Designing a minibinder against a phage ABA sandwich domain

A beta sheet poses a mixed chemical problem for a binder. An open edge offers backbone groups that can hydrogen bond, while the face sets greasy side chains among polar and charged ones, which are costly to bury without a partner. Here the target was a phage ABA sandwich domain-containing protein, and the binder had 64 residues. All structures and binding effects described were computed, and none was measured in an experiment.

Target sequence: MKNNEYPTWLVSLDIAQELKEIGFDERCLFAFDAEKNDLYLIQREKKECVWYEDVSLLYEPVVPPDSFLIPTWDDILAWFRAKGYKITFKDINIGTQCAFYHLDIKEGHTFSYFAKKYEKAREGLVMKLIEVHKEFGNNIKRFD

Starting binder: MKSKKELEELALELLAAQGVSPDDVKITDVDQENGIVTVEAKNVDLPTPDPDPNKWKPITIIID

Predicted structure:
Amino acid sequence: MKNNEYPTWLVSLDIAQELKEIGFDERCLFAFDAEKNDLYLIQREKKECVWYEDVSLLYEPVVPPDSFLIPTWDDILAWFRAKGYKITFKDINIGTQCAFYHLDIKEGHTFSYFAKKYEKAREGLVMKLIEVHKEFGNNIKRFD
Amino acid sequence: MKSKKELEELALELLAAQGVSPDDVKITDVDQENGIVTVEAKNVDLPTPDPDPNKWKPITIIID
């Protein structure tokens, strides 16, 4: 990675690995190659790329055995919403409060998370979504 | 790690910052190890399956 700076709009490597373990395999713009310890921009076609200086650019999909997909925060929130999770963020005087529920999980029990900064609230929410999905996700009746 | 009393106070402070009266909150459990406070509350501005403001709703508040 250029200058060891990791893009803040991508989920962390740890979260991406957890997401892979719970079945996230949606199409992403980025992947991490564990062998090279490097972040790649995945392109569909060689001639249609948008260049950003902060990431390596690949002309073709990289599918090394040790690579895994790195979604954006928006990609992950959309993935959980598509499974029926209802997710809300609310800015209040002392920070950001977020919450979610799923009708098939604990009879719609609401889980709420708070942090002083939005980015921390977003991270904590996604981590809690993963934890709840690991424990209760098999209770989801239909997701189409 | 926060004490049980600190967790209870933070949960009430968080709900009060959203305009929720302490009379509309009942703390039902505190998991000190994980920083989790479970309440029953009404008149809350959080997503719930039942929007009736007069119903007591179970809410888990994670404090970190």
């Amino acid at each position: 990675m250029k200058n060891n700076e990791y893009p803040t709009w991508l989920v962390s490597l740890d979260i991406a690995q957890e997401l892979k373990e719970i079945g996230f395999d949606e199409r992403c713009l980025f992947a991490f190659d564990a062998e090279k310890n490097d972040l790649y921009l995945i392109q569909r076609e060689k001639k249609e790329c948008v260049w950003y200086e902060d990431v390596s650019l690949l002309y073709e999909p990289v599918v090394p055995p040790d690579s895994f997909l790195i979604p954006t925060w928006d990609d992950i929130l959309a993935w959980f919403r598509a499974k029926g999770y209802k997710i809300t963020f609310k800015d209040i005087n002392i920070g950001t409060q977020c919450a979610f529920y799923h009708l098939d999980i604990k009879e719609g029990h609401t889980f709420s998370y708070f942090a002083k900064k939005y980015e921390k609230a977003r991270e904590g929410l996604v981590m809690k979504l993963i934890e709840v999905h690991k424990e209760f996700g098999n209770n989801i009746k239909r997701f189409d | 790690m926060k004490s049980k009393k600190e967790l209870e106070e933070l949960a009430l402070e968080l709900l009060a910052a959203q305009g929720v009266s302490p009379d509309d909150v009942k703390i039902t459990d505190v998991d000190q190890e994980n920083g989790i406070v479970t309440v029953e509350a009404k008149n809350v501005d959080l997503p719930t399956p039942d929007p009736d403001p007069n119903k007591w709703k179970p809410i888990t508040i994670i404090i970190d």

At the start, the binder's first helix lay against target Ile92, Ile94 and Phe114. A binder loop reached from target Lys90 to Tyr101, and the binder's third strand paired with the target backbone around Ser112. Each trial was compared with the baseline, meaning the best design up to that point.

Trial 1 combined L14W, Q18V and D45N. Binder Leu14 had touched target Phe114, Gln18 had contacted Ile92 and hydrogen bonded to Gln97, and Asp45 had formed a salt bridge with Lys90. The set was predicted to be neutral and was not kept. The variant could not be placed reliably on the target, so this was weak evidence that the edits were harmless.

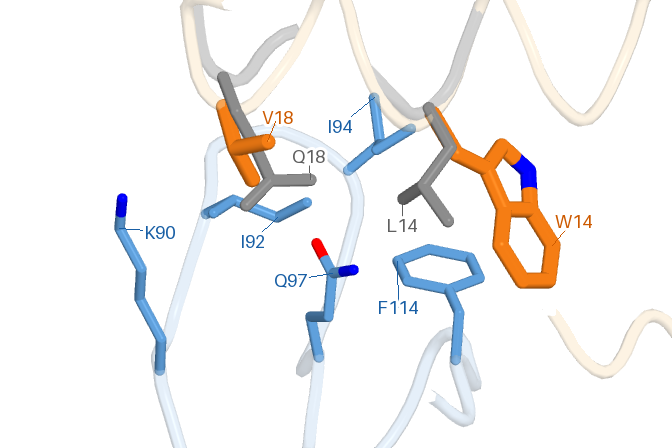
L14W and Q18V overlaid on the earlier pose near target Ile92, Gln97 and Phe114, with old side chains gray, new ones orange and target residues blue. These views use one predicted model apiece and draw its polar contacts as dashes; the description keeps to bonds found in a majority of the models.

Trial 2 made Q18I, I62L and D64F. Binder Gln18 had met target Ile92 and Gln97, Ile62 had touched Tyr113 and Lys128 while pairing with the Ser112 backbone, and Asp64 had rested on Tyr113. These edits were predicted to be tolerated, without gain, and the baseline stood. Ile18 kept the Ile92 contact but lost the hydrogen bond, and the other new residues inherited the old partners. The extra hydrophobic surface apparently found little new to cover.

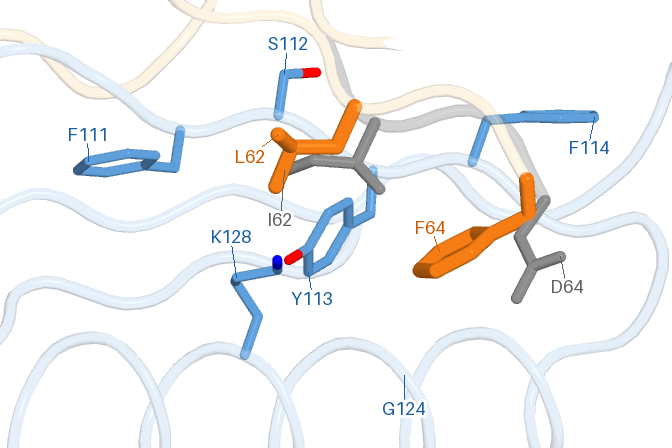
I62L and D64F beside target Ser112, Tyr113 and Lys128.

Trial 3 was P58S, where the binder's proline had leaned on target His109. It was predicted to be neutral and was left behind. Ser58 hydrogen bonded to the same histidine, perhaps an even trade of a nonpolar contact for a polar one.

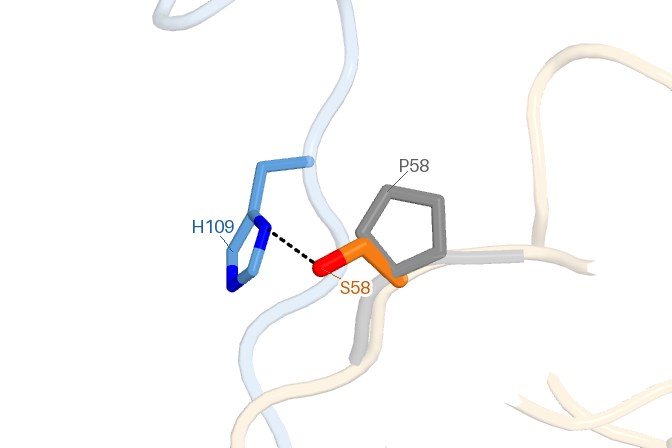
P58S next to target His109.

Trial 4 introduced S21K, I36T and K42R, in the binder's loops and second strand, at positions with no lasting target contact. Together they were predicted to be beneficial, and they entered the baseline. The new residues also stayed off the target. Elsewhere, binder Gln18 gained contacts with target Ile94 and Phe114 and lost its bond to Gln97, while binder Ile62 reached Ala115. An indirect change in how the binder sat was plausible, but no single edit could be credited.

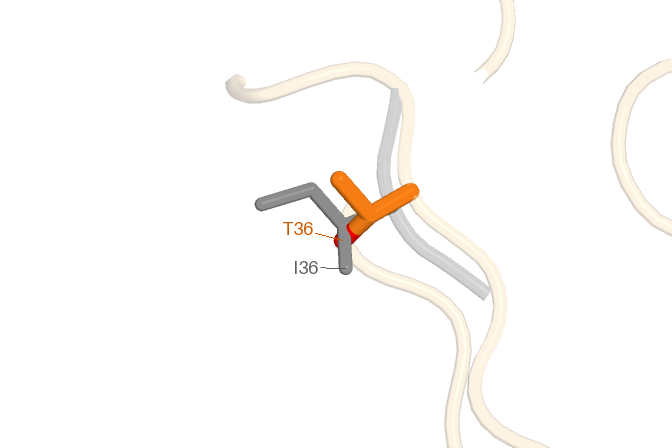
I36T, with the old binder overlaid on the new pose and no target residue near enough to show.

Trial 5 made T48V in the binder loop, where threonine had hydrogen bonded to target Thr110. The edit was predicted to be advantageous and was carried forward. Val48 nestled against target Ala99, Tyr101 and Thr110, and neighboring binder Pro47 gained a backbone hydrogen bond to Thr88. Valine has nearly the shape of threonine, with a methyl replacing the hydroxyl, so this patch probably favored nonpolar contact over the hydrogen bond.

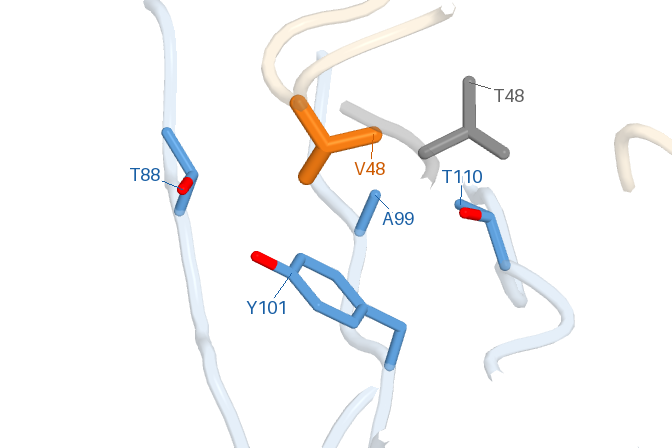
T48V among target Ala99, Tyr101 and Thr110, with the old binder overlaid on the new pose.

Trial 6 tested Q18M in the binder helix. The glutamine by then touched target Ile92, Ile94 and Phe114 and again hydrogen bonded to Gln97. Methionine was predicted to be beneficial and joined the baseline. It held steady contact only with Phe114, and binder Val48 lost touch with Ala99 and Tyr101, so the contacts alone did not explain the gain. A flexible nonpolar chain may have been easier than an amide to bury in this greasy patch.

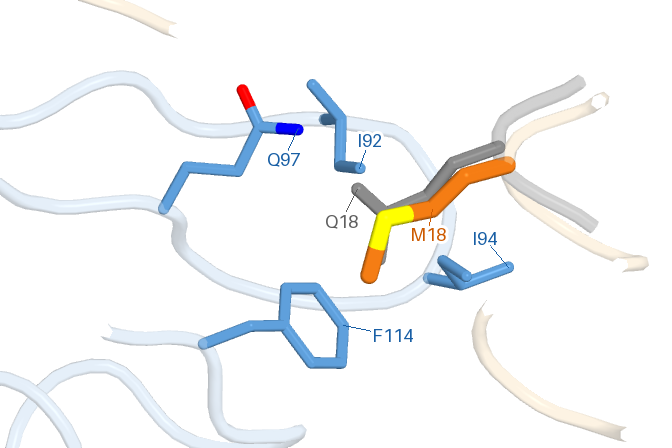
Q18M with target Ile92, Ile94, Gln97 and Phe114.

Trial 7 changed the binder's third strand with I59L, I61S and I62V. Ile59 had touched target Ser112 and Tyr113, and Ile61 had touched Phe114. Ile62 lay on Tyr113 and Ala115, its backbone now paired with Phe114. The combination was predicted to be severely damaging and was discarded. No dependable binding arrangement emerged. Loss of nonpolar cover over Phe114 was a reasonable suspect, although the serine was not tested alone.

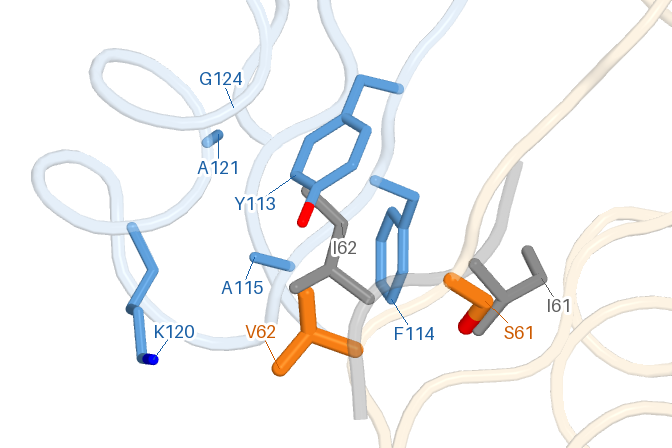
I62V and I61S near target Tyr113, Phe114 and Ala115.

Trial 8 was E40T, in the binder's second strand, where glutamate had made no regular contact with the target. This single edit was predicted to be strongly deleterious, and the baseline stayed. Thr40 was also clear of the target, and no contact losses accounted for the result. The removed negative charge may have mattered indirectly in this sequence.

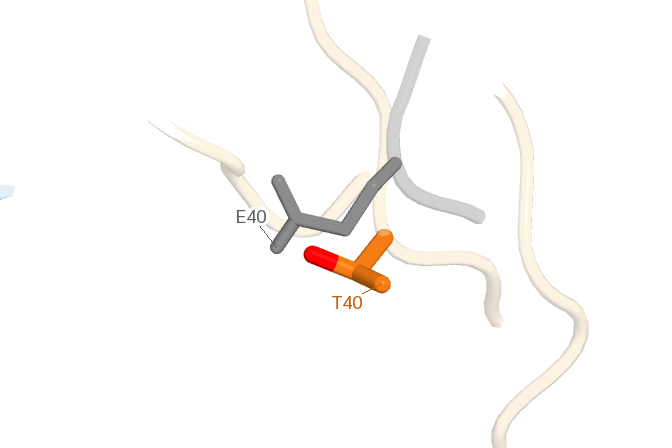
E40T, with no target residue close enough to draw.

Trial 9 brought together M18F, D45E and I62Q. Binder Met18 had touched target Phe114, Asp45 had a salt bridge to Lys90 and a backbone bond to Gln97, and Ile62 had covered Tyr113 and Ala115. The set was predicted to be highly damaging and was dropped. Phe18 spread across target Ile92, Ile94 and Phe114, and Gln62 added a hydrogen bond to Tyr113, but the longer Glu45 lost the salt bridge. That loss, or a polar group on a nonpolar patch, could have outweighed the added contacts.

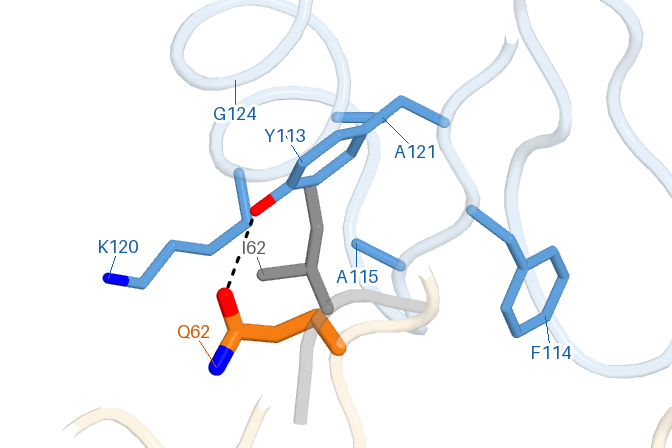
I62Q beside target Tyr113, Phe114 and Ala115.

Trial 10 applied D45F, P47L and P58G. Binder Asp45 had engaged target Lys90 and Gln97, Pro47 had sat against Thr88, Lys90, Gln97 and Cys98, and Pro58 had touched His109. Predicted to be strongly deleterious, the edits were rejected, and the variant's position on the target was uncertain. Removing the charge and the backbone restraint of both prolines may have loosened the loop, though serine had earlier been tolerated at position 58.

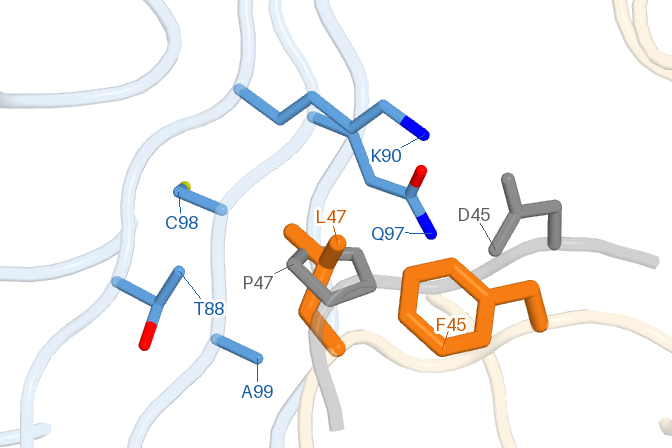
P47L and D45F near target Thr88, Lys90, Gln97 and Cys98.

Trial 11 made T38D, E40T and V44I, in the binder's second strand and the following loop. None of the old residues had consistently touched the target. The group was predicted to be advantageous and became part of the baseline. The new residues made no steady contacts either, and binder Pro58 lost its contact with target His109, so the interface offered no explanation. Since E40T had fared badly alone, its effect depended on context. Asp38 may have replaced the lost charge, or Ile44 may have improved the binder's own packing.

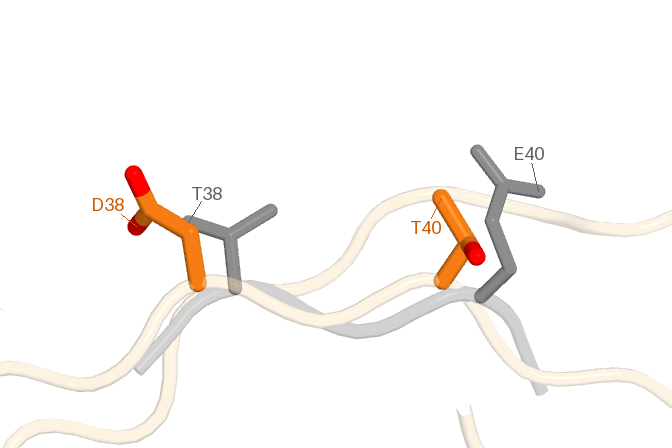
T38D and E40T, with no target residue within drawing range.

Trial 12 was L46Q, at a binder loop leucine that only grazed target Gln97 and Ser112. It was predicted to be very damaging and was not adopted, even though Gln46 hydrogen bonded to target Ser112. The leucine's nonpolar bulk may have supported the loop in a way that a new polar bond could not replace.

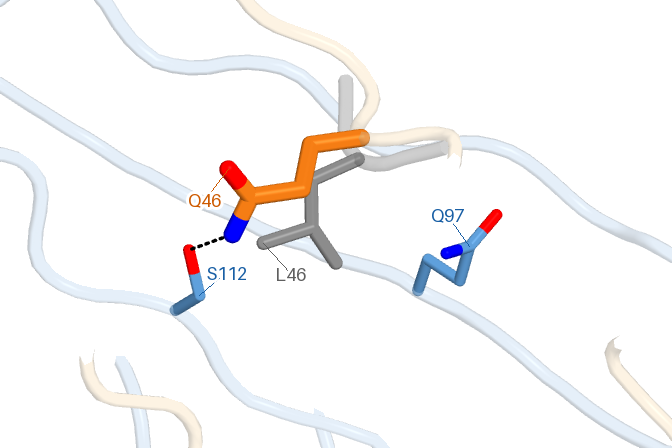
L46Q with target Gln97 and Ser112.

Trial 13 combined A17G, I59V and D64Y. Binder Ala17 had touched target Ile94, Ile59 had lain on Ser112 and Tyr113, and Asp64 had just brushed Lys120. These edits were predicted to be markedly deleterious and were set aside. Gly17 and Val59 kept only faint contact with Ile94 and Ser112, respectively, and Tyr64 did no more than brush Lys120. Shortening the side chains probably thinned the packing, and glycine may also have weakened the helix.

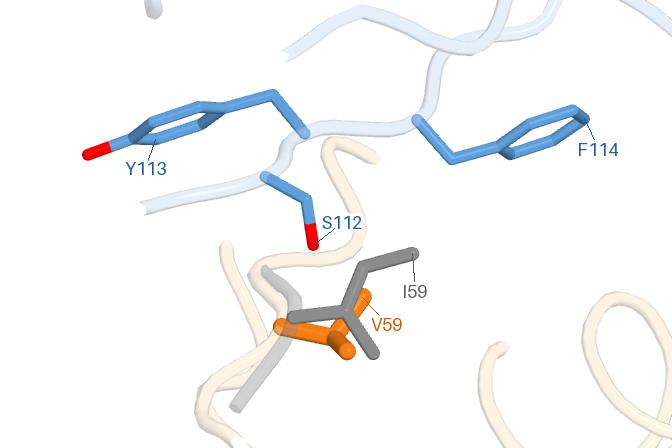
I59V beside target Ser112, Tyr113 and Phe114.

Trial 14 introduced V20A, T28I and T60I. Binder Val20 and Thr28 had no stable target partners, while Thr60 touched target Tyr113 and paired its backbone with Ser112 and Phe114. The outcome was predicted to be severely damaging, leaving the baseline unchanged. Ile60 preserved the threonine's contacts, and the other new residues stayed off the target. Binder Ala17 lost contact with Ile94, and Ile59 with Tyr113, hinting at a disturbed fit whose source was unclear.

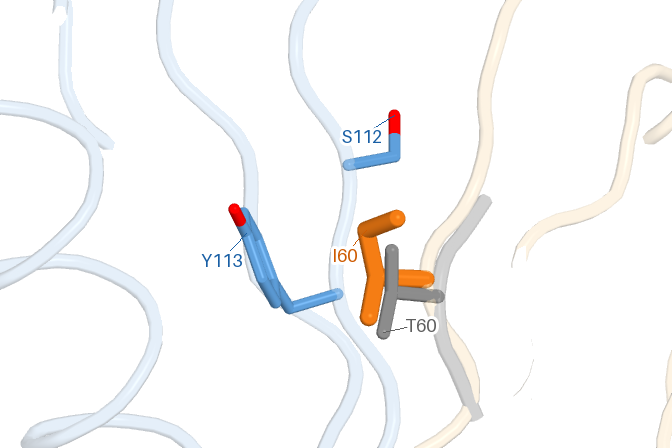
T60I next to target Ser112 and Tyr113.

Trial 15 made M18Q, D38T and V48T. Binder Met18 by then contacted target Ile92, Ile94 and Phe114, Asp38 was off the target, and Val48 touched Thr110. Restoring the starting residues was predicted to be strongly deleterious, and they were not kept. The binder shifted, and Gln18 traded the hydrophobic patch for a hydrogen bond to target Gln97. Thr48 only skimmed Tyr101 and Thr110, and Thr38 skimmed His109. This agreed with the earlier single edits at positions 18 and 48, although Thr40 had also been left without its acidic neighbor.

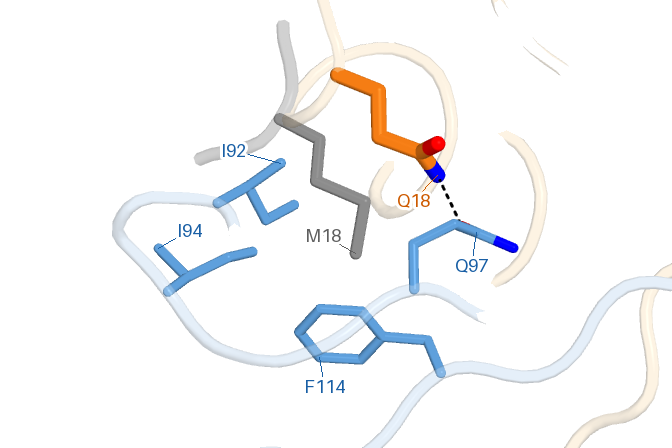
M18Q with target Ile92, Ile94, Gln97 and Phe114.

Trial 16 tested L46G, at the binder leucine that lightly touched target Gln97 and Ser112. Glycine was predicted to be highly damaging and was discarded, and no trustworthy complex was obtained. As both glutamine and glycine fared badly here, the leucine probably helped hold the loop in shape.

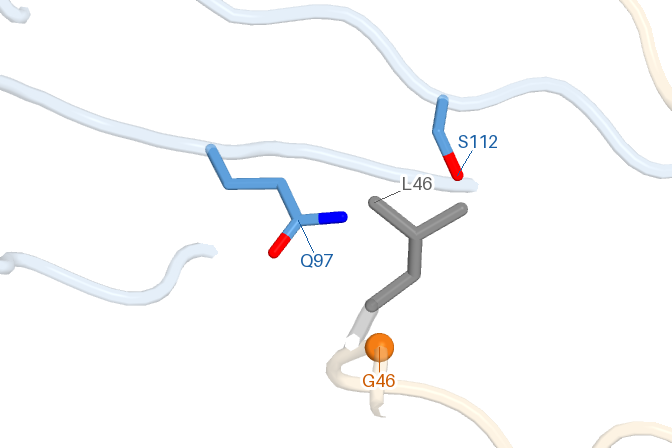
L46G near target Gln97 and Ser112.

Trial 17 combined V48A, P58D and I61K. Binder Val48 had touched target Thr110, Pro58 had grazed Thr110 and Ser112, and Ile61 had rested on Phe114. The set was predicted to be severely deleterious and was rejected. Its placement on the target was unresolved. A smaller residue at 48 and a charge facing Phe114 were both plausible causes, but neither was isolated.

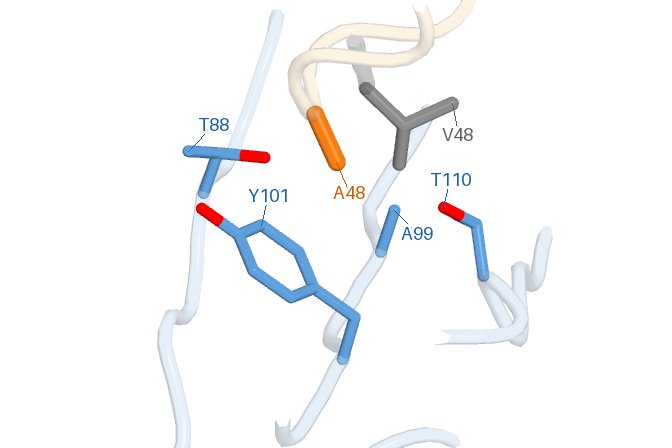
V48A among target Thr88, Ala99, Tyr101 and Thr110.

The best design overall came from trial 11 and carried Q18M, S21K, I36T, T38D, E40T, K42R, V44I and T48V. It was predicted to be far better than the start, with a confidently modelled interface.

Final binder: MKSKKELEELALELLAAMGVKPDDVKITDVDQENGTVDVTARNIDLPVPDPDPNKWKPITIIID

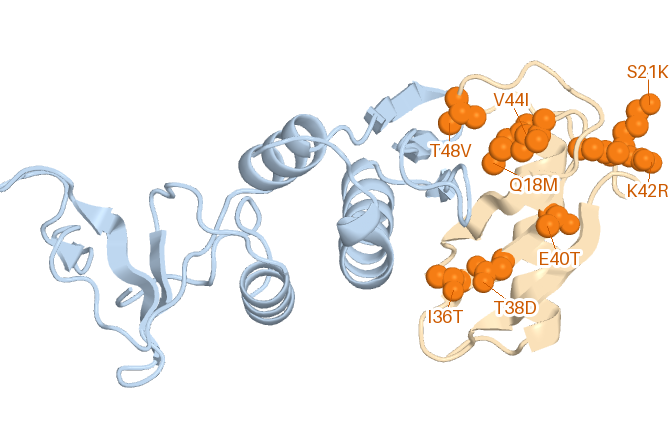
The whole final complex, with the target pale blue, the binder pale orange and side chains that differ from the start as orange spheres.

The predictions favored nonpolar cover for target Ile92, Ile94 and Phe114, supplied by binder Leu14, Ala17, Met18 and Ile61. In the binder loop they favored Asp45 opposite target Lys90, Pro47 against Thr88 and Gln97, Val48 at Thr110, and leucine at 46, with Pro49 resting on Tyr101. They also favored a binder strand paired with the backbone of target Ser112 and Phe114, with Thr60 and bulky aliphatic residues at 59, 61 and 62. Single edits gave the firmest support to Met18, Leu46 and Val48, while the other preferences rested on contacts and grouped edits.

The predictions argued against shrinking these nonpolar side chains, replacing them with polar ones for the sake of a hydrogen bond, or giving up the salt bridge. They also argued against treating positions away from the interface as free to change, since removing binder Glu40 was costly alone and acceptable alongside Asp38 and Ile44.